The target is the molybdopterin synthase sulfur carrier subunit from a Planctomycetaceae bacterium.

Target sequence: MVTIRLPESLAKYCGGRRDQQVGVGTVAAAIDELVDSFPDIGSRVLDESGRLRVHLMVLCNDQAVRPGDFETQELVDGDELSLLFLAGGG

Starting nanobody sequence: EVQLVESGGGLVQPGGSLRLSCAASGYTGIILIAGWYRQAPGKGREFVAAIDIDDYTEYADSVKGRFTISRDNSKNTVYLQMNSLRAEDTAVYYCAALILSRRVRTYWGQGTQVTVSS

Here is the predicted structure of the unmutated complex.
């Protein structure tokens, strides 16, 4: 299982909890599973084309994941993805 | 210490153009995302545009087709080219950067005024 840590401002779309569990796969697949489980978060995290919004950054175990690597970077059991907004970080 | 300094604001007539610059200094980490927000008097801060480390861009619907964000890594500078300006674009424009060093933090500039008026 992989843990997704949400920005505090998005917890309300996931039942008030910042931490969500998803299966292993790519970074992109993890985000897709989150949106499938909580559809109301979709427009807050994905753009119209289904890519992660540019002003949202992903860290895997506190290391930045380049947007170009979302579709290919594989996650392992116990990984933690953190989602951070550009504006929400300040 | 990290500093973001905006410049290029000013008074311009409707239909005119301005180019904003945001020079970043005083950091030892990596800028993950840089962007522009704006705040008109009596309103909340509004997203304008962002660019990431892979040069993907995002724009608010209200500025698409008129504004272009870009960056020059050799100068640690982010630009916002604003064309076809309208009165409703009048605001203080703030540069923001999400910087990864030991921790990820957002830094803000002091703002530059853009006024679109006849």
């Amino acid at each position: 299982m992989v843990t997704i840590r949400l920005p505090e401002s998005l917890a309300k779309y996931c039942g008030g909890r910042r931490d969500q569990q998803v299966g292993v796969g790519t970074v992109a697949a993890a985000i897709d599973e989150l949106v499938d489980s909580f559809p109301d978060i979709g427009s807050r995290v994905l753009d119209e084309s289904g890519r992660l919004r540019v002003h949202l950054m992903v860290l895997c175990n506190d290391q930045a994941v380049r947007p170009g690597d979302f579709e290919t970077q594989e996650l392992v059991d116990g990984d933690e993805l953190s989602l951070l907004f550009l504006a929400g970080g300040g | 210490e990290v500093q973001l300094v905006e410049s290029g604001g000013g008074l311009v007539q409707p239909g005119g153009s301005l180019r904003l610059s945001c020079a970043a200094s005083g950091y030892t980490g990596i800028i993950l995302i840089a962007g522009w927000y704006r705040q008109a008097p009596g309103k909340g801060r509004e997203f304008v545009a962002a660019i990431d480390i892979d040069d993907y861009t995002e724009y608010a619907d209200s500025v698409k087709g008129r504004f272009t964000i870009s960056r020059d890594n050799s100068k640690n500078t982010v630009y916002l080219q604003m064309n076809s300006l309208r009165a409703e674009d009048t605001a203080v424009y703030y540069c923001a950067a999400l910087i990864l060093s030991r921790r990820v933090r957002t830094y803000w500039g002091q703002g530059t005024q853009v006024t679109v008026s006849s």

All structures and binding effects described here are computed, and none has been measured in a laboratory.

Round 1 makes D52T+I53V+E58L in the binder's CDR2. D52 touches target V54 and P67, I53 touches target R66, and E58 forms a salt bridge with target R53 and a hydrogen bond to the V54 backbone. The predicted effect is negative, so the starting design remains the parent. The variant cannot be placed reliably. Leucine cannot make E58's polar bonds, which may contribute.

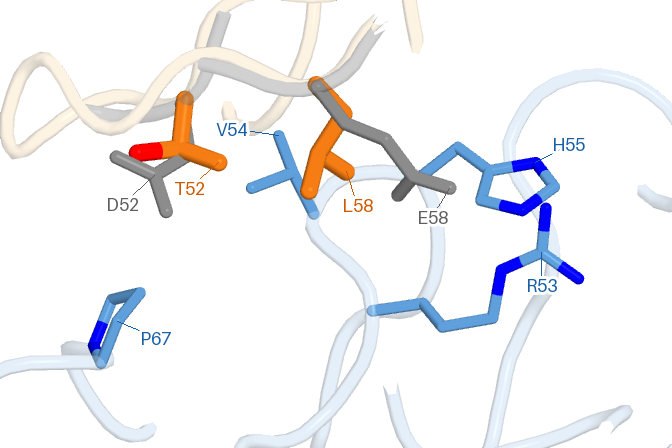
E58L and D52T overlaid on the parent's pose near target R53, V54, H55 and P67, with old side chains gray, new ones orange and target residues blue. These views use one predicted model apiece and draw its polar contacts as dashes; the description keeps to bonds found in a majority of the models.

Round 2 tries Y56D, replacing a CDR2 tyrosine that rests against target P67. This is predicted to boost binding and becomes the parent. D56 forms a salt bridge with target R51, binder E58 gains hydrogen bonds to target H55, and binder T106 gains one to the target's G89 backbone. An acid probably suits this arginine-rich surface.

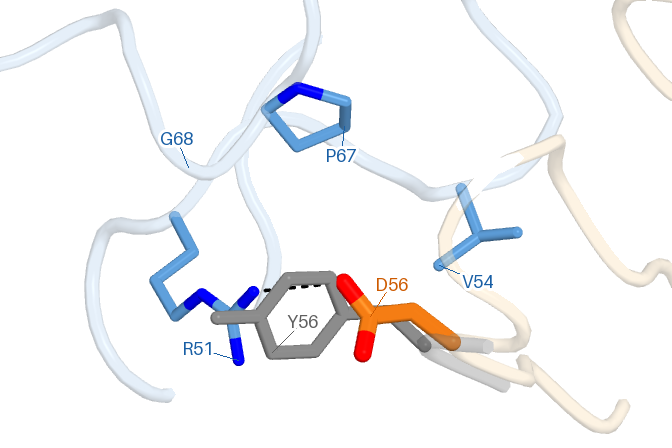
Y56D with target R51, V54, P67 and G68.

Round 3 combines A50M+L98Y+T106R. A50 in CDR2 touches target H55, while in CDR3, L98 touches target M57 and T106 hydrogen-bonds to the target backbone at L86 and G89. The set is expected to hurt badly and is dropped. No dependable pose emerges, and three larger side chains may crowd the interface.

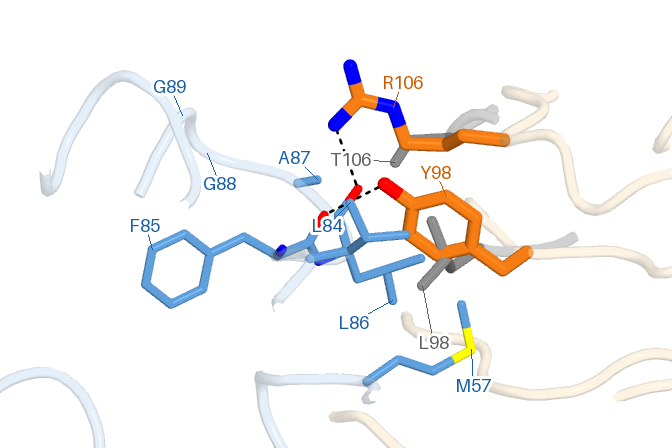
L98Y and T106R with target M57 and L84 through G89.

Round 4 tests L98F alone, at the leucine beside target M57. The variant is expected to be a weaker binder, and the parent stays. F98 additionally reaches target L84, F85 and L86, but binder I33 loses target L56 and L86, and binder D54 loses its salt bridge to target R66. The ring may gain its contacts at the expense of others.

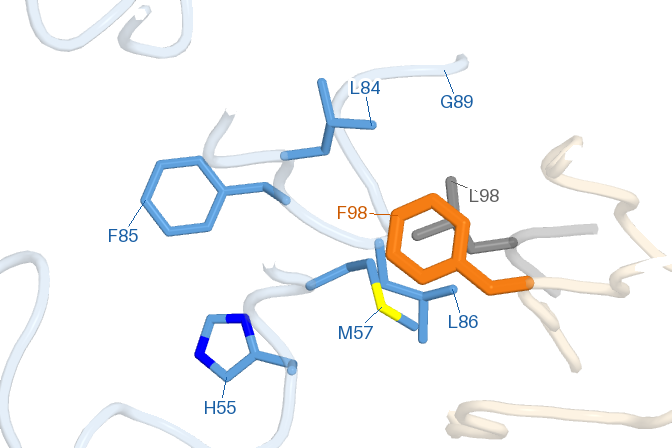
L98F with target H55, M57, L84, F85 and L86.

Round 5 makes G35E+D54S. G35 in CDR1 only grazes target L86, and D54 in CDR2 pairs with target R66. The predicted effect is strongly negative, so neither is kept. The pose is uncertain, but placing a charge beside a leucine and removing a salt bridge could both be costly.

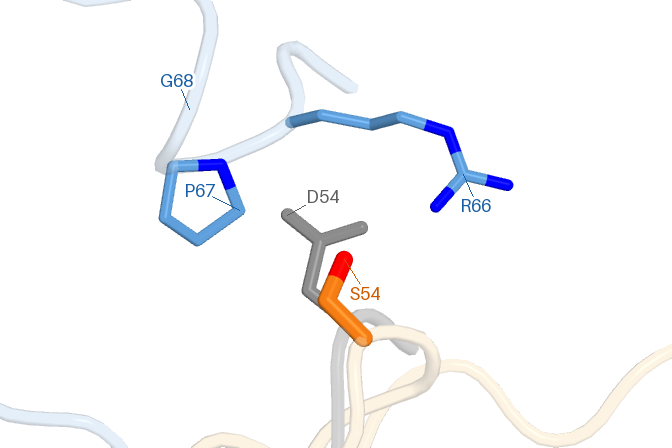
D54S overlaid on the parent's pose near target R66, P67 and G68.

Round 6 tries G35L+I53L+E58D. G35 lies near target L86, I53 touches target R66, and E58 bonds with target R53, V54 and H55. This is predicted to diminish binding sharply and is discarded. There is no reliable structure to inspect, though the shorter aspartate may fall short of E58's partners.

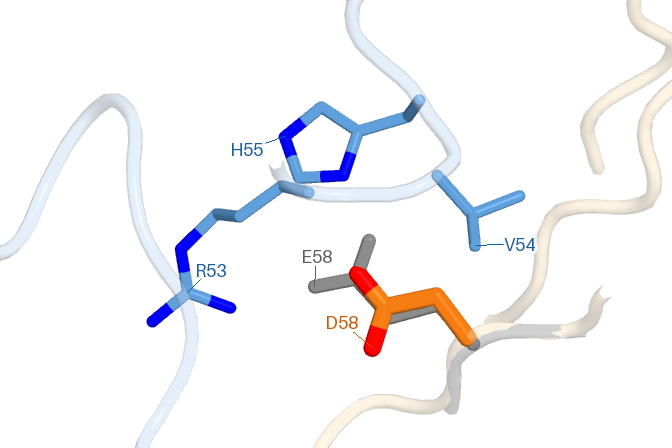
E58D overlaid on the parent's pose near target R53, V54 and H55.

Round 7 changes CDR3 with A96L+A97M+V104M. A96 touches target L86, A97 just brushes it, and V104 meets target L59 and L84. The variant is expected to be a much weaker binder and is set aside. Its placement is unresolved, possibly because the added bulk does not fit.

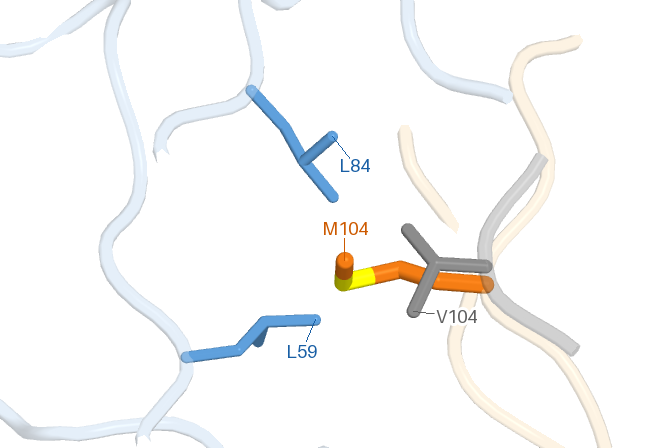
V104M overlaid on the parent's pose near target L59 and L84.

Round 8 makes D52N+D54E in CDR2, where D52 touches target V54 and D54 pairs with target R66. The pair is expected to help and joins the parent. N52 keeps its contact. E54 holds the salt bridge while reaching target P67 and the G68 backbone, plausibly through its extra length. Binder I53 also gains P67, although binder D56 loses target R51.

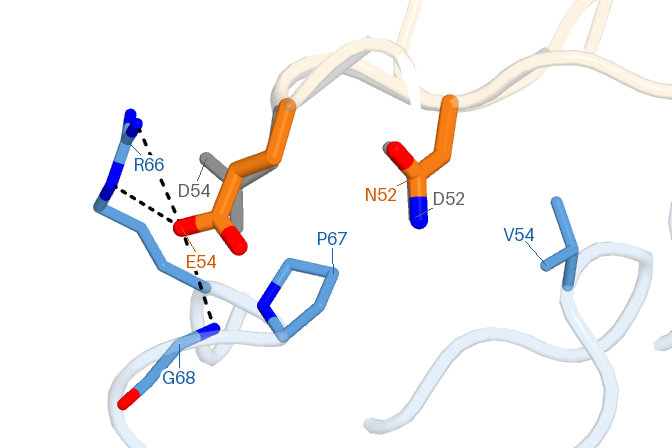
D54E and D52N with target V54, R66, P67 and G68.

Round 9 tests E54L, at the glutamate now engaging target R66, P67 and G68. It is predicted to diminish binding greatly, so E54 stays. Leucine still touches R66 and P67 but makes neither the salt bridge nor the backbone hydrogen bond, and binder E58 loses a hydrogen bond to target H55. Nonpolar contact appears to be a poor replacement here.

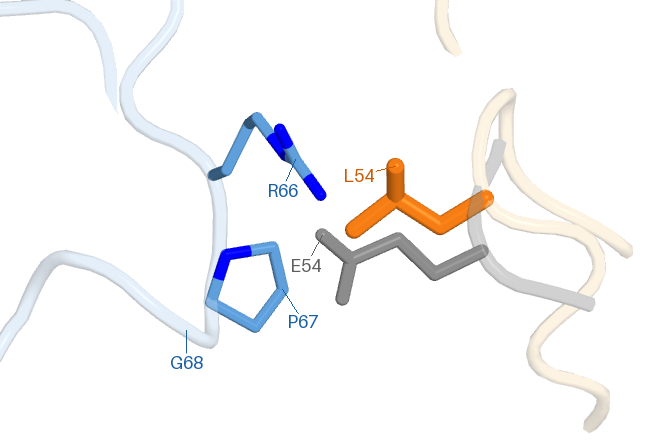
E54L with target R66, P67 and G68.

Round 10 combines G35M+L98F+L100E. G35 grazes target L86, L98 touches target M57 and L86, and L100 in CDR3 skims target A64. The predicted effect is positive, and all three carry forward. M35 reaches target H55 and L86, F98 spans target M57 and L84 through L86, and E100 remains peripheral. Since L98F alone is unfavorable in an earlier parent, context seems to matter. Methionine may fill space that glycine leaves empty, but its share is not isolated.

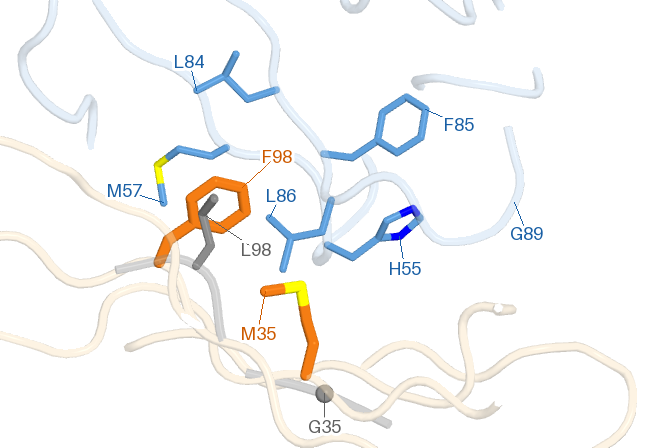
L98F and G35M with target H55, M57, L84, F85 and L86.

Round 11 makes L32M+R102G+T106N. L32 in CDR1 touches target M57 and A64, R102 in CDR3 has no consistent partner, and T106 touches target L86. The variant is expected to be a stronger binder and becomes the parent. M32 adds target R66, G102 makes no lasting contact, and N106 keeps L86. Methionine's reach may help, but hydrogen bonds to the target backbone are lost elsewhere, so the contacts explain this only partly.

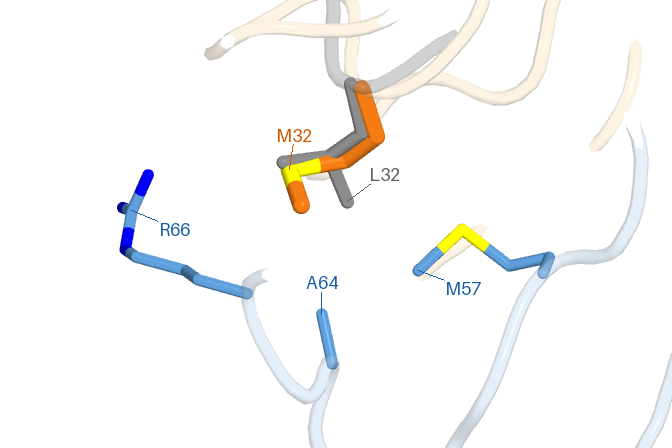
L32M with target M57, A64 and R66.

Round 12 tries I53W+N106I. I53 lies against target R66 and P67, and N106 against target L86. These substitutions are expected to hurt considerably and are not kept. W53 adds target M57 and V65, and I106 retains L86, but binder M32, E58 and F98 each lose some contact. The bulky indole may shift the interface.

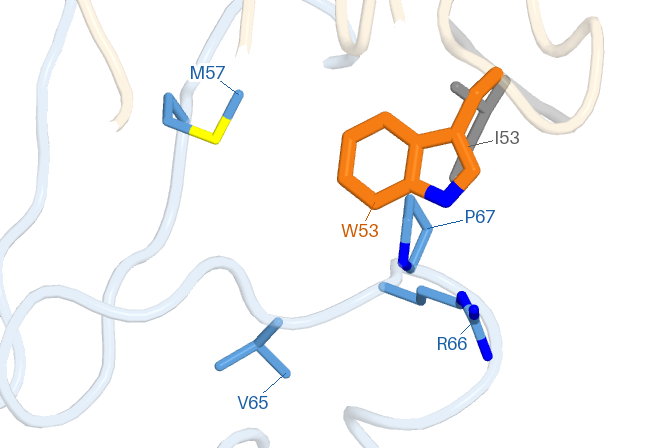
I53W with target M57, V65, R66 and P67.

Round 13 makes I51L+T57N at CDR2 positions that only brush target V54. Predicted binding is essentially unchanged, and the parent stays. Both new residues remain just as marginal, which probably explains why they matter so little.

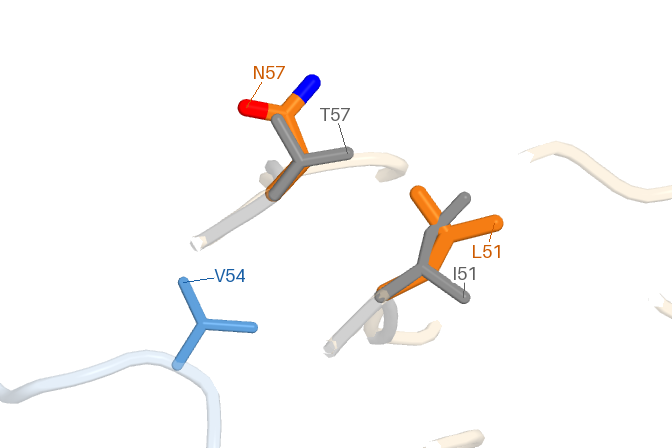
I51L and T57N with target V54.

Round 14 combines I33L+E58G+F98I. I33 in CDR1 touches target H55 and M57, E58 bonds with target R53 through H55, and F98 covers target M57 and L84 through L86. The predicted effect is strongly negative, and the set is dropped. L33 adds target V54, but G58 gives up the polar network and I98 keeps only M57. Either loss could account for the decline.

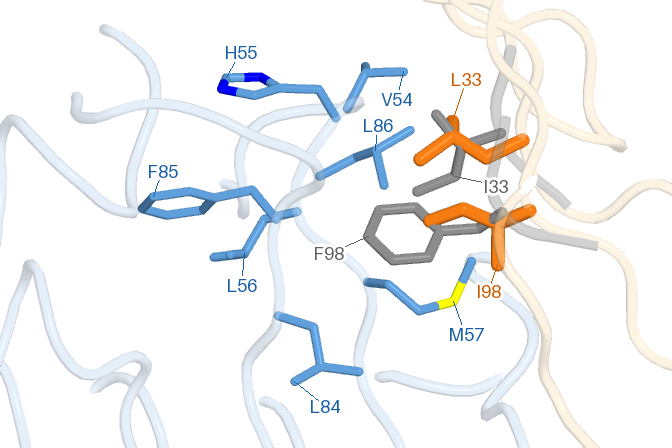
I33L and F98I with target V54 through M57 and L84 through L86.

Round 15 tests M32Y+N52I+E58W. M32 touches target M57, A64 and R66, N52 touches target V54 and P67, and E58 holds target R53 through H55. A much weaker binder is expected, so the parent stands. No trustworthy pose is found. Tryptophan lacks the carboxylate, and the new rings may be too large.

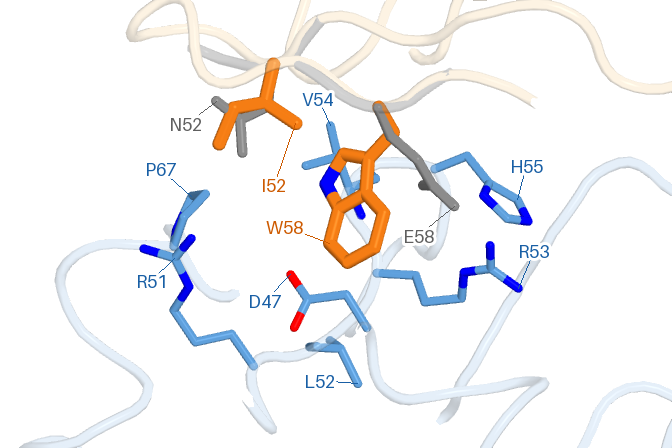
E58W and N52I overlaid on the parent's pose near target R53, V54, H55 and P67.

Round 16 makes E54V+E58T+N106V. In this parent E54 touches only target P67, E58 bonds with target R53 through H55, and N106 touches target L86. The combination is predicted to diminish binding and is rejected. Both valines preserve the old contacts, whereas T58 merely touches target V54. The missing polar bonds at binder position 58 are the likeliest cause.

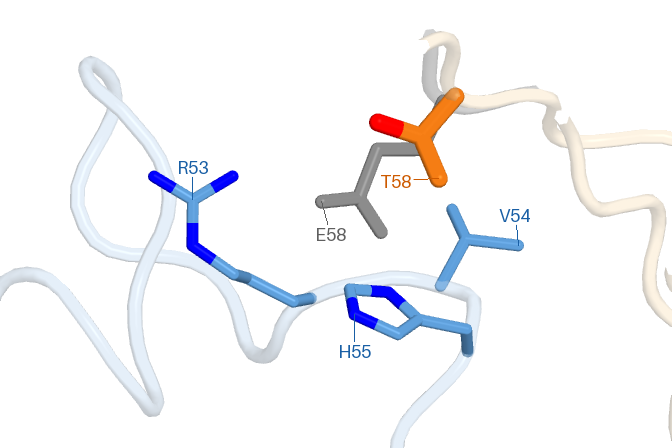
E58T with target R53, V54 and H55.

Round 17 tries N52R+E58Y, changing the asparagine beside target V54 and P67 and the glutamate bonded to target R53 through H55. It is expected to hurt severely, and the parent is retained. The variant has no clear binding position. Removing an acid and adding a base near the target's arginines may cause repulsion.

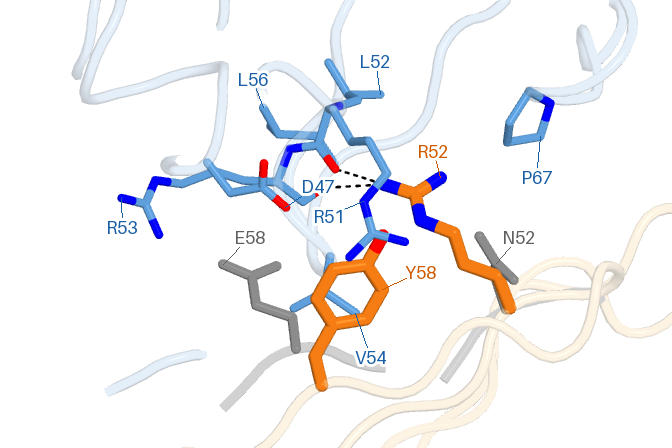
E58Y and N52R with target R51, R53, V54 and P67.

The best design comes from round 11 and carries L32M+G35M+D52N+D54E+Y56D+L98F+L100E+R102G+T106N. It is expected to be a much stronger binder than the starting nanobody, and its interface is modelled with confidence.

Final sequence: EVQLVESGGGLVQPGGSLRLSCAASGYTGIIMIAMWYRQAPGKGREFVAAINIEDDTEYADSVKGRFTISRDNSKNTVYLQMNSLRAEDTAVYYCAAFIESGRVRNYWGQGTQVTVSS

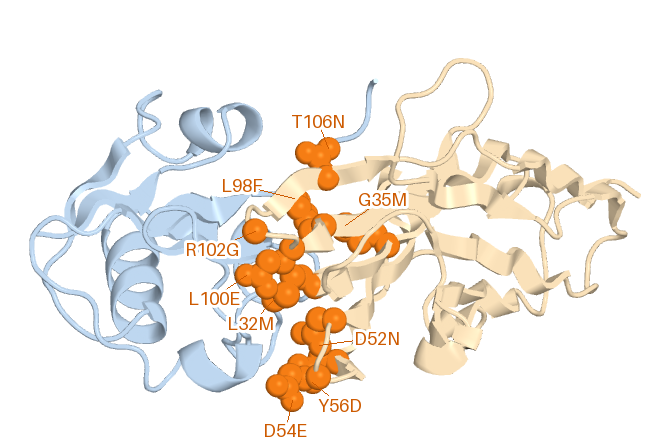
The final complex, with the target pale blue, the binder pale orange and side chains that differ from the start as orange spheres.

The predictions favor an acidic CDR2 facing the target's arginines. Binder position 58 is best left as glutamate, which pairs with target R53 and hydrogen-bonds to target V54 and H55. Every variant replacing it fares worse, though always alongside other substitutions. Single substitutions favor aspartate over tyrosine at binder position 56 and glutamate over leucine at 54, even though neither salt bridge persists in the final model. Modestly sized N52 and I53 on the binder cover target V54, R66 and P67.

The rest of the predicted interface favors well-fitted, mostly hydrophobic side chains. Binder M32, I33, F98 and V104 surround target M57, while binder M35, Y37, F98, N106 and W108 gather around target L86. F98 is favored only in combination, so extra contacts alone are no guarantee. The predictions argue against stripping the acids from binder positions 54 and 58, and against combinations that put bulky residues at 52 or 53 or enlarge the alanines at 50, 96 and 97.